# Editing a minibinder against a clostridial FMN-binding protein

The target is an FMN-binding domain-containing protein from Clostridium, and the sequence used may cover just one domain.

Target sequence: MKKKIITGILTVATVLALTACGNKSAYKDGEYKATTKGHNADLTVSVKVEKGKIADIKVTEHKETDGIFDSVEEKLIPEIVKNQGTEKAEAISGATVSSNAVKEAVSKALKDAK

Starting binder, 88 residues: SIVAEVKALLKQIAILIKMIKKLAKKNPENYDNEIEQQEADEKELKKKFKKAKKKKDKKAMKKLKKALKQQLDVLKRLMKVMIKKLAQ

This is the structural model for those sequences.
Amino acid sequence: MKKKIITGILTVATVLALTACGNKSAYKDGEYKATTKGHNADLTVSVKVEKGKIADIKVTEHKETDGIFDSVEEKLIPEIVKNQGTEKAEAISGATVSSNAVKEAVSKALKDAK
Amino acid sequence: SIVAEVKALLKQIAILIKMIKKLAKKNPENYDNEIEQQEADEKELKKKFKKAKKKKDKKAMKKLKKALKQQLDVLKRLMKVMIKKLAQ
């Protein structure tokens, strides 16, 4: 038996403690999902937090209009990740309803990560 | 000038919204909500243009130019989707 559970536990605990002590409203590592009302139907996001920071945001369910929603995915989502939050990410002109739905869903998901 | 650039972008947006309305009449899918959103966003940007022009606010005019380019890109993407649907 070459692996010890104590070593694994200490490694996980160290990573969690480091991320919990982050400076920017540190998020707890994990994956958080939230649903809100989109332009046409419910919209669900999954927010992945790694090392105390938002690492990825995916819109896993939506019926937002193709073309319009492409701009939200290509422009708004990267801005939310860069800003580590939704407050400074501006809605995309021509896609304001979809933009605000994504921002609301991400904000809801992040409440569970704090 | 930046005012002339913004006026040109507004004209392009108006043309594309008109074209999208024509495409929507031929399309089996309903695009009323999408068109309404484009018209609302255009109206808001026109209002911001009049305010920024009256106040000679160059910073607001630059921000407006960026927003207009964003809406123009959305309209172009939407139009491509609608044309593809008509080809099916």
């Amino acid at each position: 038996m070459k692996k010890k559970i104590i070593t694994g536990i200490l490694t996980v605990a160290t990573v969690l403690a480091l991320t919990a002590c982050g400076n920017k409203s540190a998020y707890k590592d994990g994956e958080y999902k939230a649903t809100t009302k989109g332009h046409n139907a419910d919209l669900t996001v999954s927010v992945k937090v790694e090392k105390g920071k938002i690492a990825d945001i995916k819109v896993t369910e939506h019926k937002e209009t193709d073309g319009i929603f492409d701009s939200v995915e290509e422009k708004l989502i990267p801005e939310i990740v860069k800003n580590q939050g939704t407050e400074k990410a501006e809605a995309i002109s021509g896609a304001t309803v979809s933009s605000n739905a994504v921002k609301e869903a991400v904000s809801k998901a992040l409440k569970d990560a704090k | 000038s930046i005012v002339a650039e913004v006026k040109a972008l507004l004209k392009q947006i108006a043309i594309l919204i008109k074209m999208i309305k024509k495409l929507a009449k031929k399309n089996p899918e309903n695009y009323d909500n999408e068109i309404e959103q484009q018209e609302a966003d255009e109206k808001e940007l026109k209002k911001k243009f009049k305010k920024a022009k009256k106040k000679k606010d160059k910073k607001a005019m630059k921000k407006l130019k960026k927003a207009l380019k964003q809406q123009l890109d959305v309209l172009k993407r939407l139009m491509k989707v609608m044309i593809k649907k008509l080809a099916q």

The site on the target includes His39, a loop-and-helix stretch from Thr65 to Lys75, and a loop that runs from Glu90 through Ser93 and Gly94 into a helix bearing Thr96 and Val97. The binder meets it with helices 2 and 3.

All structures and outcomes here are computed, not measured. Each trial edits the binder and compares the variant with the working design, the best one so far.

## Trial 1: p.Ala67Arg

Binder Ala67, in helix 3, only grazes target Ser93. How does predicted affinity change with p.Ala67Arg?

Result: Predicted affinity holds steady, and the edit is not kept. Arg67 forms a salt bridge with target Glu90, and binder Gln70 gains a hydrogen bond to the target's Ser93 backbone. The charge pair may be too exposed to water to add much.

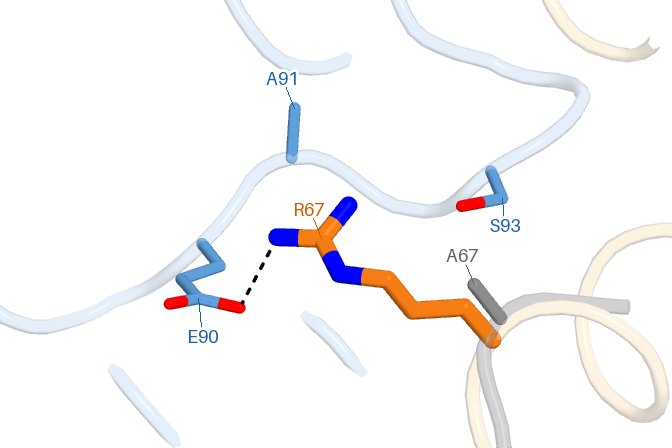
The p.Ala67Arg edit near target Glu90, Ala91 and Ser93, with the old side chain gray, the new one orange and target residues blue. In every panel, a dashed line is a polar contact in that particular model; only those that persist from model to model count as bonds in the text.

## Trial 2: p.Glu34Lys

Binder Glu34, in helix 2, hydrogen-bonds to target Thr65 and rests against Thr65 and Ile68. Is p.Glu34Lys a gain, a loss or neutral for predicted binding?

Result: A large loss, so Glu34 stays. Lysine still touches both target residues but makes no hydrogen bond to Thr65. Replacing a hydrogen-bond acceptor with a positively charged donor probably suits this spot poorly.

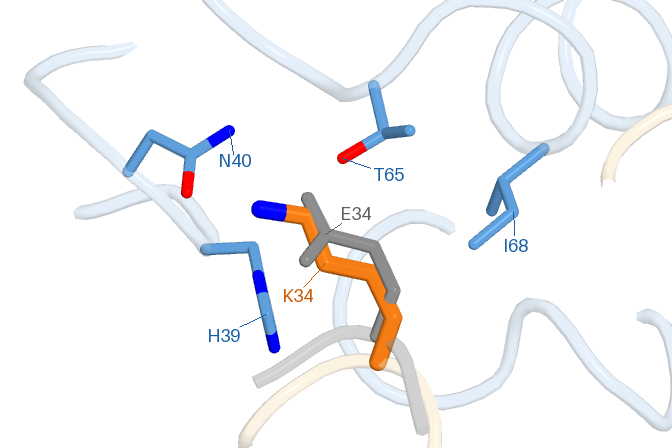
The p.Glu34Lys edit with target His39, Asn40, Thr65 and Ile68.

## Trial 3: p.Leu45Gly

Binder Leu45, in helix 2, lightly brushes target Ser93. How would you describe the impact of p.Leu45Gly on predicted binding?

Result: Negative, most likely, and Leu45 is retained. Gly45 has no lasting target contact. Binder Gln71 gains a hydrogen bond to target Ser93, but binder Leu78 and Val81 lose touch with target Ile68 and Asp66, respectively. Glycine may loosen the helix and remove support for neighboring helix 3.

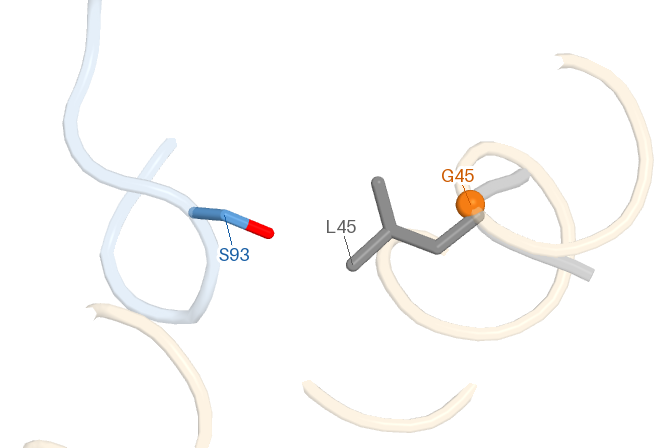
The p.Leu45Gly edit beside target Ser93.

## Trial 4: p.Glu34Asp

Binder Glu34 lies against target Thr65 and Ile68, with a hydrogen bond to the threonine. Is p.Glu34Asp expected to increase affinity?

Result: Yes, an increase is expected, and Asp34 enters the working design. It keeps the same contacts, while binder Asn33 now touches target His39. The shorter side chain may place the same negative charge more snugly, with less flexibility to give up on binding.

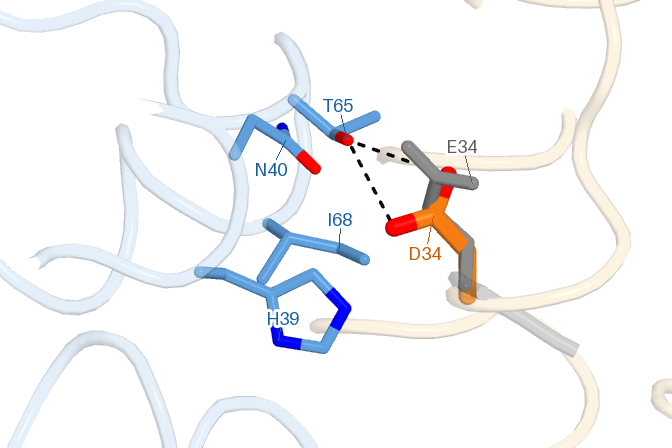
The p.Glu34Asp edit with target His39, Asn40, Thr65 and Ile68.

## Trial 5: p.Leu72Ile

Binder Leu72, in helix 3, makes no persistent contact with the target. Is predicted binding enhanced by p.Leu72Ile?

Result: Yes, enhanced, and Ile72 joins Asp34 in the working design. Isoleucine does not engage the target either, and binder Asn33 loses its contact with target His39. The contacts do not explain the gain, though altered packing within the binder might.

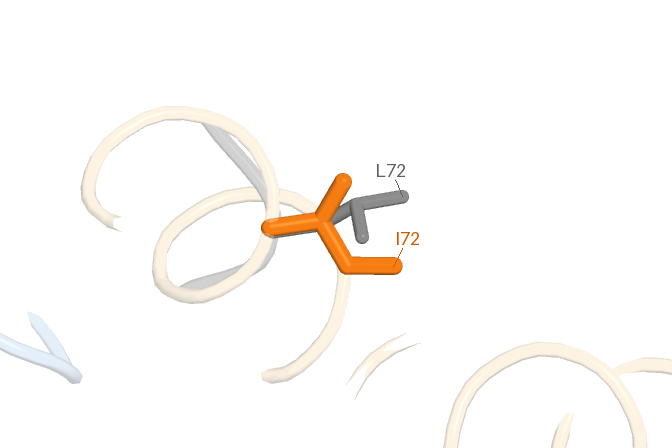
The p.Leu72Ile edit, with no target residue close enough to draw.

## Trial 6: p.Asp34Glu

Binder Asp34 hydrogen-bonds to target Thr65 and touches both it and Ile68. With Ile72 in place, what happens to predicted affinity when p.Asp34Glu restores the original residue?

Result: Predicted affinity falls, so Asp34 stays. Glutamate makes the same contacts, which suggests that the difference lies in side-chain length and fit. The preference for aspartate holds with either residue at binder position 72.

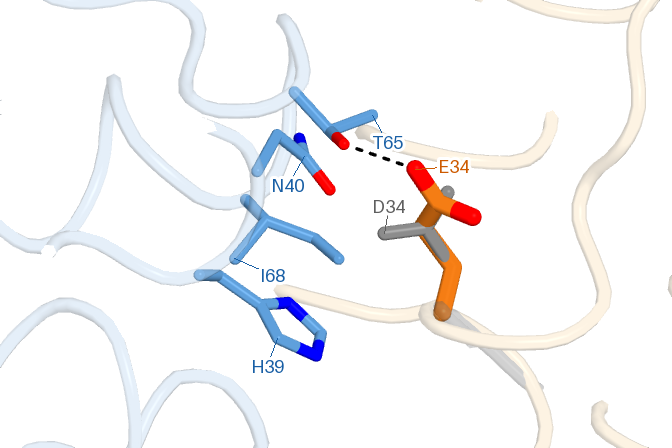
The p.Asp34Glu edit with target His39, Asn40, Thr65 and Ile68.

## Trial 7: p.Leu78Val

Binder Leu78, in helix 3, leans on target Ile68. Does p.Leu78Val count as a gain, a loss or neutral for modelled binding?

Result: A loss, and the edit is dropped. Val78 touches target Gly67 and Ile68, and binder Asn33 gains contact with target His39, including a backbone hydrogen bond. However, binder Val81 separates from target Asp66. The shorter, branched valine probably fills this hydrophobic patch less well.

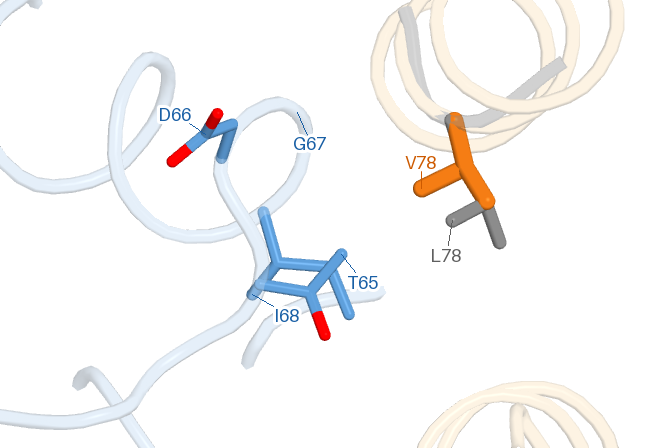
The p.Leu78Val edit facing target Thr65, Asp66, Gly67 and Ile68.

## Trial 8: p.Asp41Glu

Binder Asp41, in helix 2, sits against target Gly94 and Thr96, hydrogen-bonding to the Gly94 backbone and to Thr96. What impact does p.Asp41Glu have on predicted binding?

Result: Positive, most likely, and Glu41 is carried forward with Asp34 and Ile72. It preserves those contacts and adds a hydrogen bond to the target's Thr96 backbone. The extra length plausibly brings the carboxylate closer to the start of a target helix, where free backbone NH groups welcome negative charge.

Other residues adjust too. Binder Gln37 gives up contact with target Ala95 and hydrogen bonds to the Thr96 and Val97 backbone, and bonds to target His39 instead. Binder Gln70 settles against target Ser93 and hydrogen-bonds to its backbone.

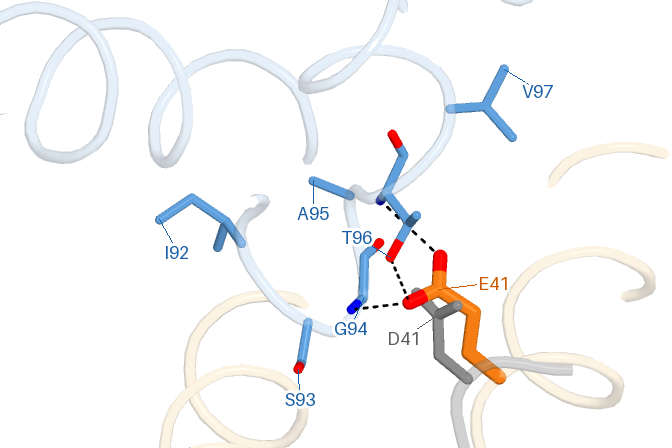
The p.Asp41Glu edit beside the target segment from Ile92 to Val97.

## Trial 9: p.Lys7Ala

Binder Lys7, in helix 1, has no stable contact with the target. Is p.Lys7Ala expected to raise affinity?

Result: No; no change is expected, and Lys7 remains. Alanine also lies clear of the target, so the lost charge probably matters little to the interface.

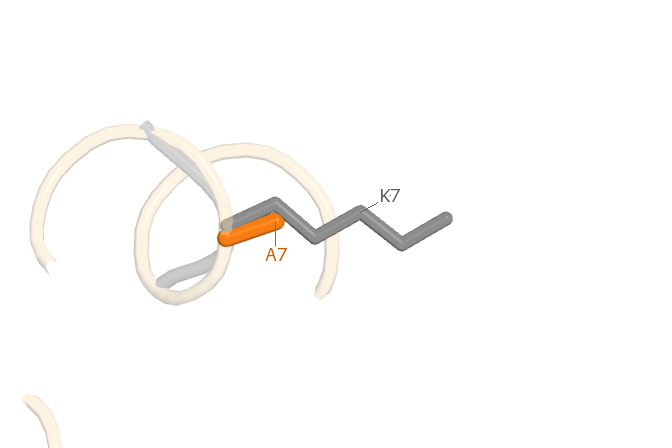
The p.Lys7Ala edit, with no target residue near enough to show.

## Trial 10: p.Leu75Ile

Binder Leu75, in helix 3, forms no lasting target contact. Does p.Leu75Ile enhance modelled binding?

Result: No, it is essentially unaltered, and the edit is set aside. Ile75 stays off the target, while binder Gln37 loses its hydrogen bond to target His39 and its contact with Val97. The swap that helps at binder position 72 brings no benefit here, and the contacts do not reveal why.

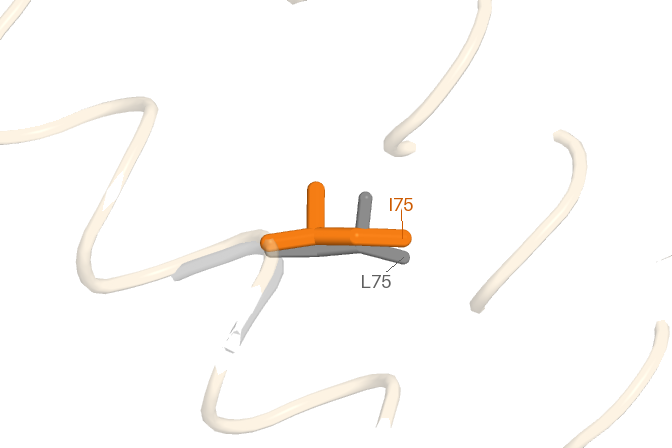
The p.Leu75Ile edit, with no target residue within drawing range.

## Trial 11: p.Lys55Gly

Binder Lys55, in helix 2, does not consistently touch the target. How does predicted affinity respond to p.Lys55Gly?

Result: It holds steady, and the working design is unchanged. Gly55 makes no target contact either. Glycine seems tolerable here, unlike at binder position 45, perhaps because this spot does little to support the binding face.

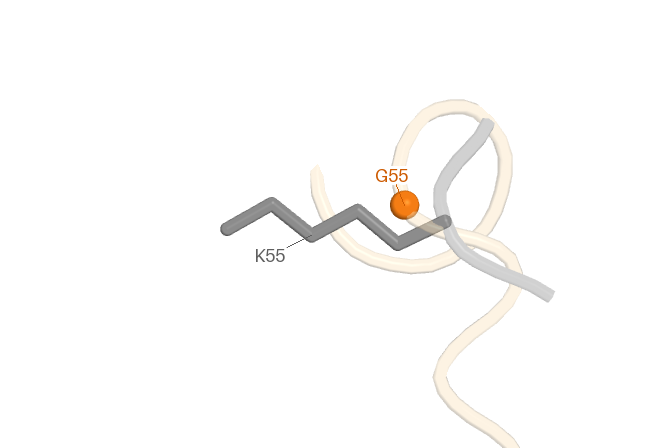
The p.Lys55Gly edit, with no target residue close enough to appear.

## Trial 12: p.Tyr31Trp

Binder Tyr31, in a loop, rests on target Thr65. Is p.Tyr31Trp a predicted gain, a loss or neutral?

Result: Neutral, so Tyr31 stays. Tryptophan only skims target Thr65, and binder Gln37 again lets go of target His39 and Val97. The larger ring apparently finds no extra surface to cover.

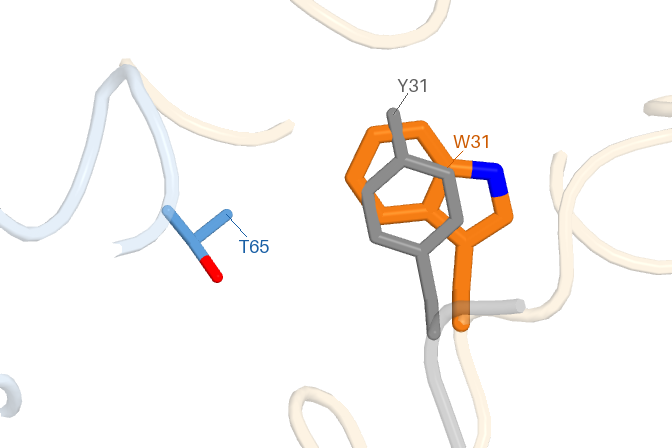
The p.Tyr31Trp edit next to target Thr65.

## Trial 13: p.Lys25Ala

Binder Lys25, in helix 1, has no sustained target contact. How would you describe the effect of p.Lys25Ala on computed binding?

Result: Negligible, most likely, and the edit is not adopted. Ala25 is likewise out of contact, consistent with helix 1 playing little direct part in recognition.

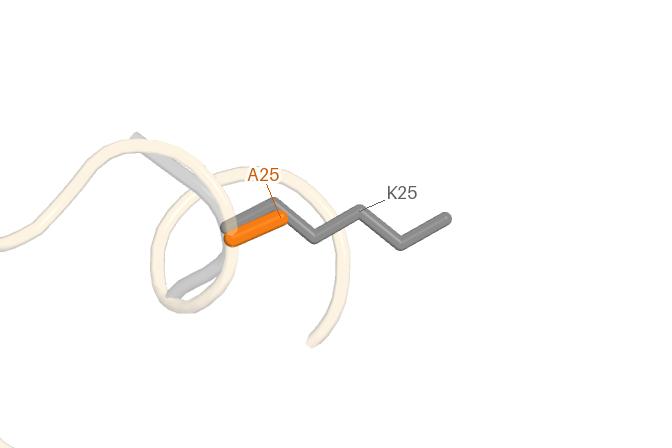
The p.Lys25Ala edit, with no target residue near enough to draw.

## Trial 14: p.Ala67Leu

Binder Ala67 makes only glancing contact with target Ser93. Is p.Ala67Leu expected to increase affinity?

Result: No; no change is expected, and Ala67 remains. Leu67 lies against target Ser93 and makes a backbone hydrogen bond to it. Since neither arginine nor leucine helps, this position probably sits at a tolerant edge of the interface.

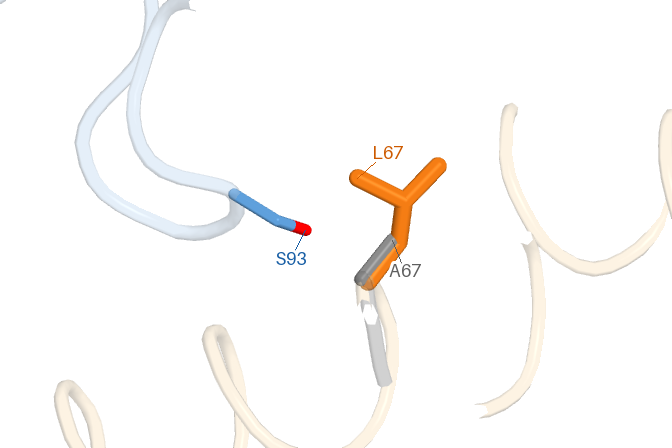
The p.Ala67Leu edit beside target Ser93.

## Trial 15: p.Leu78Val

Binder Leu78 still contacts target Ile68. Now that the working design carries Glu41, is predicted binding enhanced by p.Leu78Val?

Result: No, diminished, and Leu78 is kept. Valine again touches target Gly67 and Ile68, and binder Gln37 loses its hydrogen bond to target His39. The surrounding changes differ from those in trial 7, which points to valine's own fit as the likely shared cause.

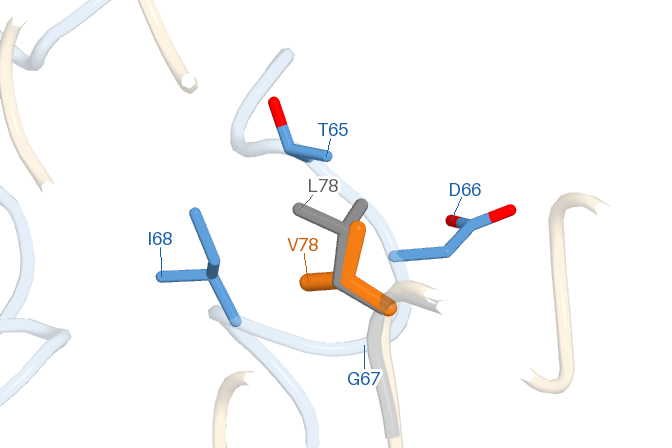
The p.Leu78Val edit with target Thr65, Asp66, Gly67 and Ile68.

## Trial 16: p.Asp34Tyr

Binder Asp34 nestles against target Thr65 and Ile68 and hydrogen-bonds to Thr65. What change in predicted affinity follows p.Asp34Tyr?

Result: Predicted affinity falls sharply, and Asp34 stays. Tyrosine touches target His39, Thr65 and Ile68 and hydrogen-bonds to Asn40 and Thr65. Elsewhere, binder Gln70 no longer rests on target Ser93, and binder Arg77 is no longer close to the like-charged target Lys75. A bond to Thr65 is evidently not enough: the ring may be too bulky, and it lacks the negative charge.

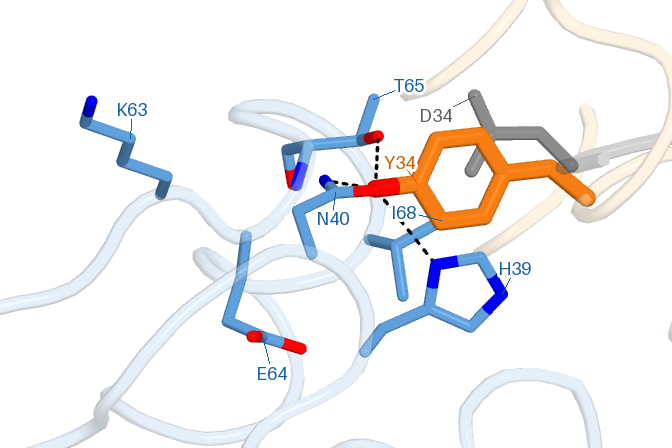
The p.Asp34Tyr edit among target His39, Asn40, Lys63, Glu64, Thr65 and Ile68.

## The best design

The best design carries p.Glu34Asp/p.Asp41Glu/p.Leu72Ile. Its predicted binding is far better than that of the starting design, and its interface is modelled with confidence.

Final sequence: SIVAEVKALLKQIAILIKMIKKLAKKNPENYDNDIEQQEAEEKELKKKFKKAKKKKDKKAMKKLKKALKQQIDVLKRLMKVMIKKLAQ

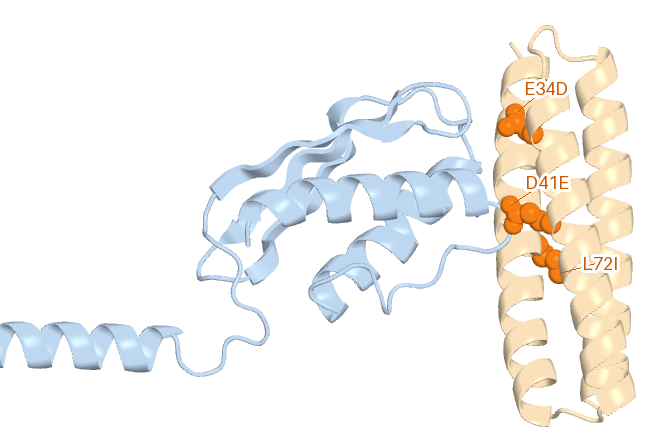
The whole final complex, with the target pale blue, the binder pale orange and side chains that differ from the start as orange spheres.

## What does this target want from a binder?

The predictions favor acidic side chains of the appropriate length on helix 2: a short aspartate at binder position 34, against target Thr65 and Ile68, and a longer glutamate at 41, reaching the backbone of target Gly94 and Thr96. On helix 3 they favor leucine over valine at 78, against target Ile68, and isoleucine over leucine at 72, apparently for an indirect reason.

The rest of the modelled interface is largely untested by edits. Binder Gln37 bonds to target His39, while binder Gln38, Gln70 and Gln71 hydrogen-bond to the target backbone at Ser93 and Gly94. Binder Val74 covers target Ile68 and Gly94, and binder Val81 meets target Asp66. Binder Asp73 and Arg77 form salt bridges with target Lys75 and Glu74, respectively.

The predictions argue most strongly against lysine or tyrosine at binder position 34, and also against glycine at 45. They are indifferent to the edits tried at 7, 25, 31, 55, 67 and 75. Added contacts alone do not ensure better predicted binding; size and charge appear to need to match the spot.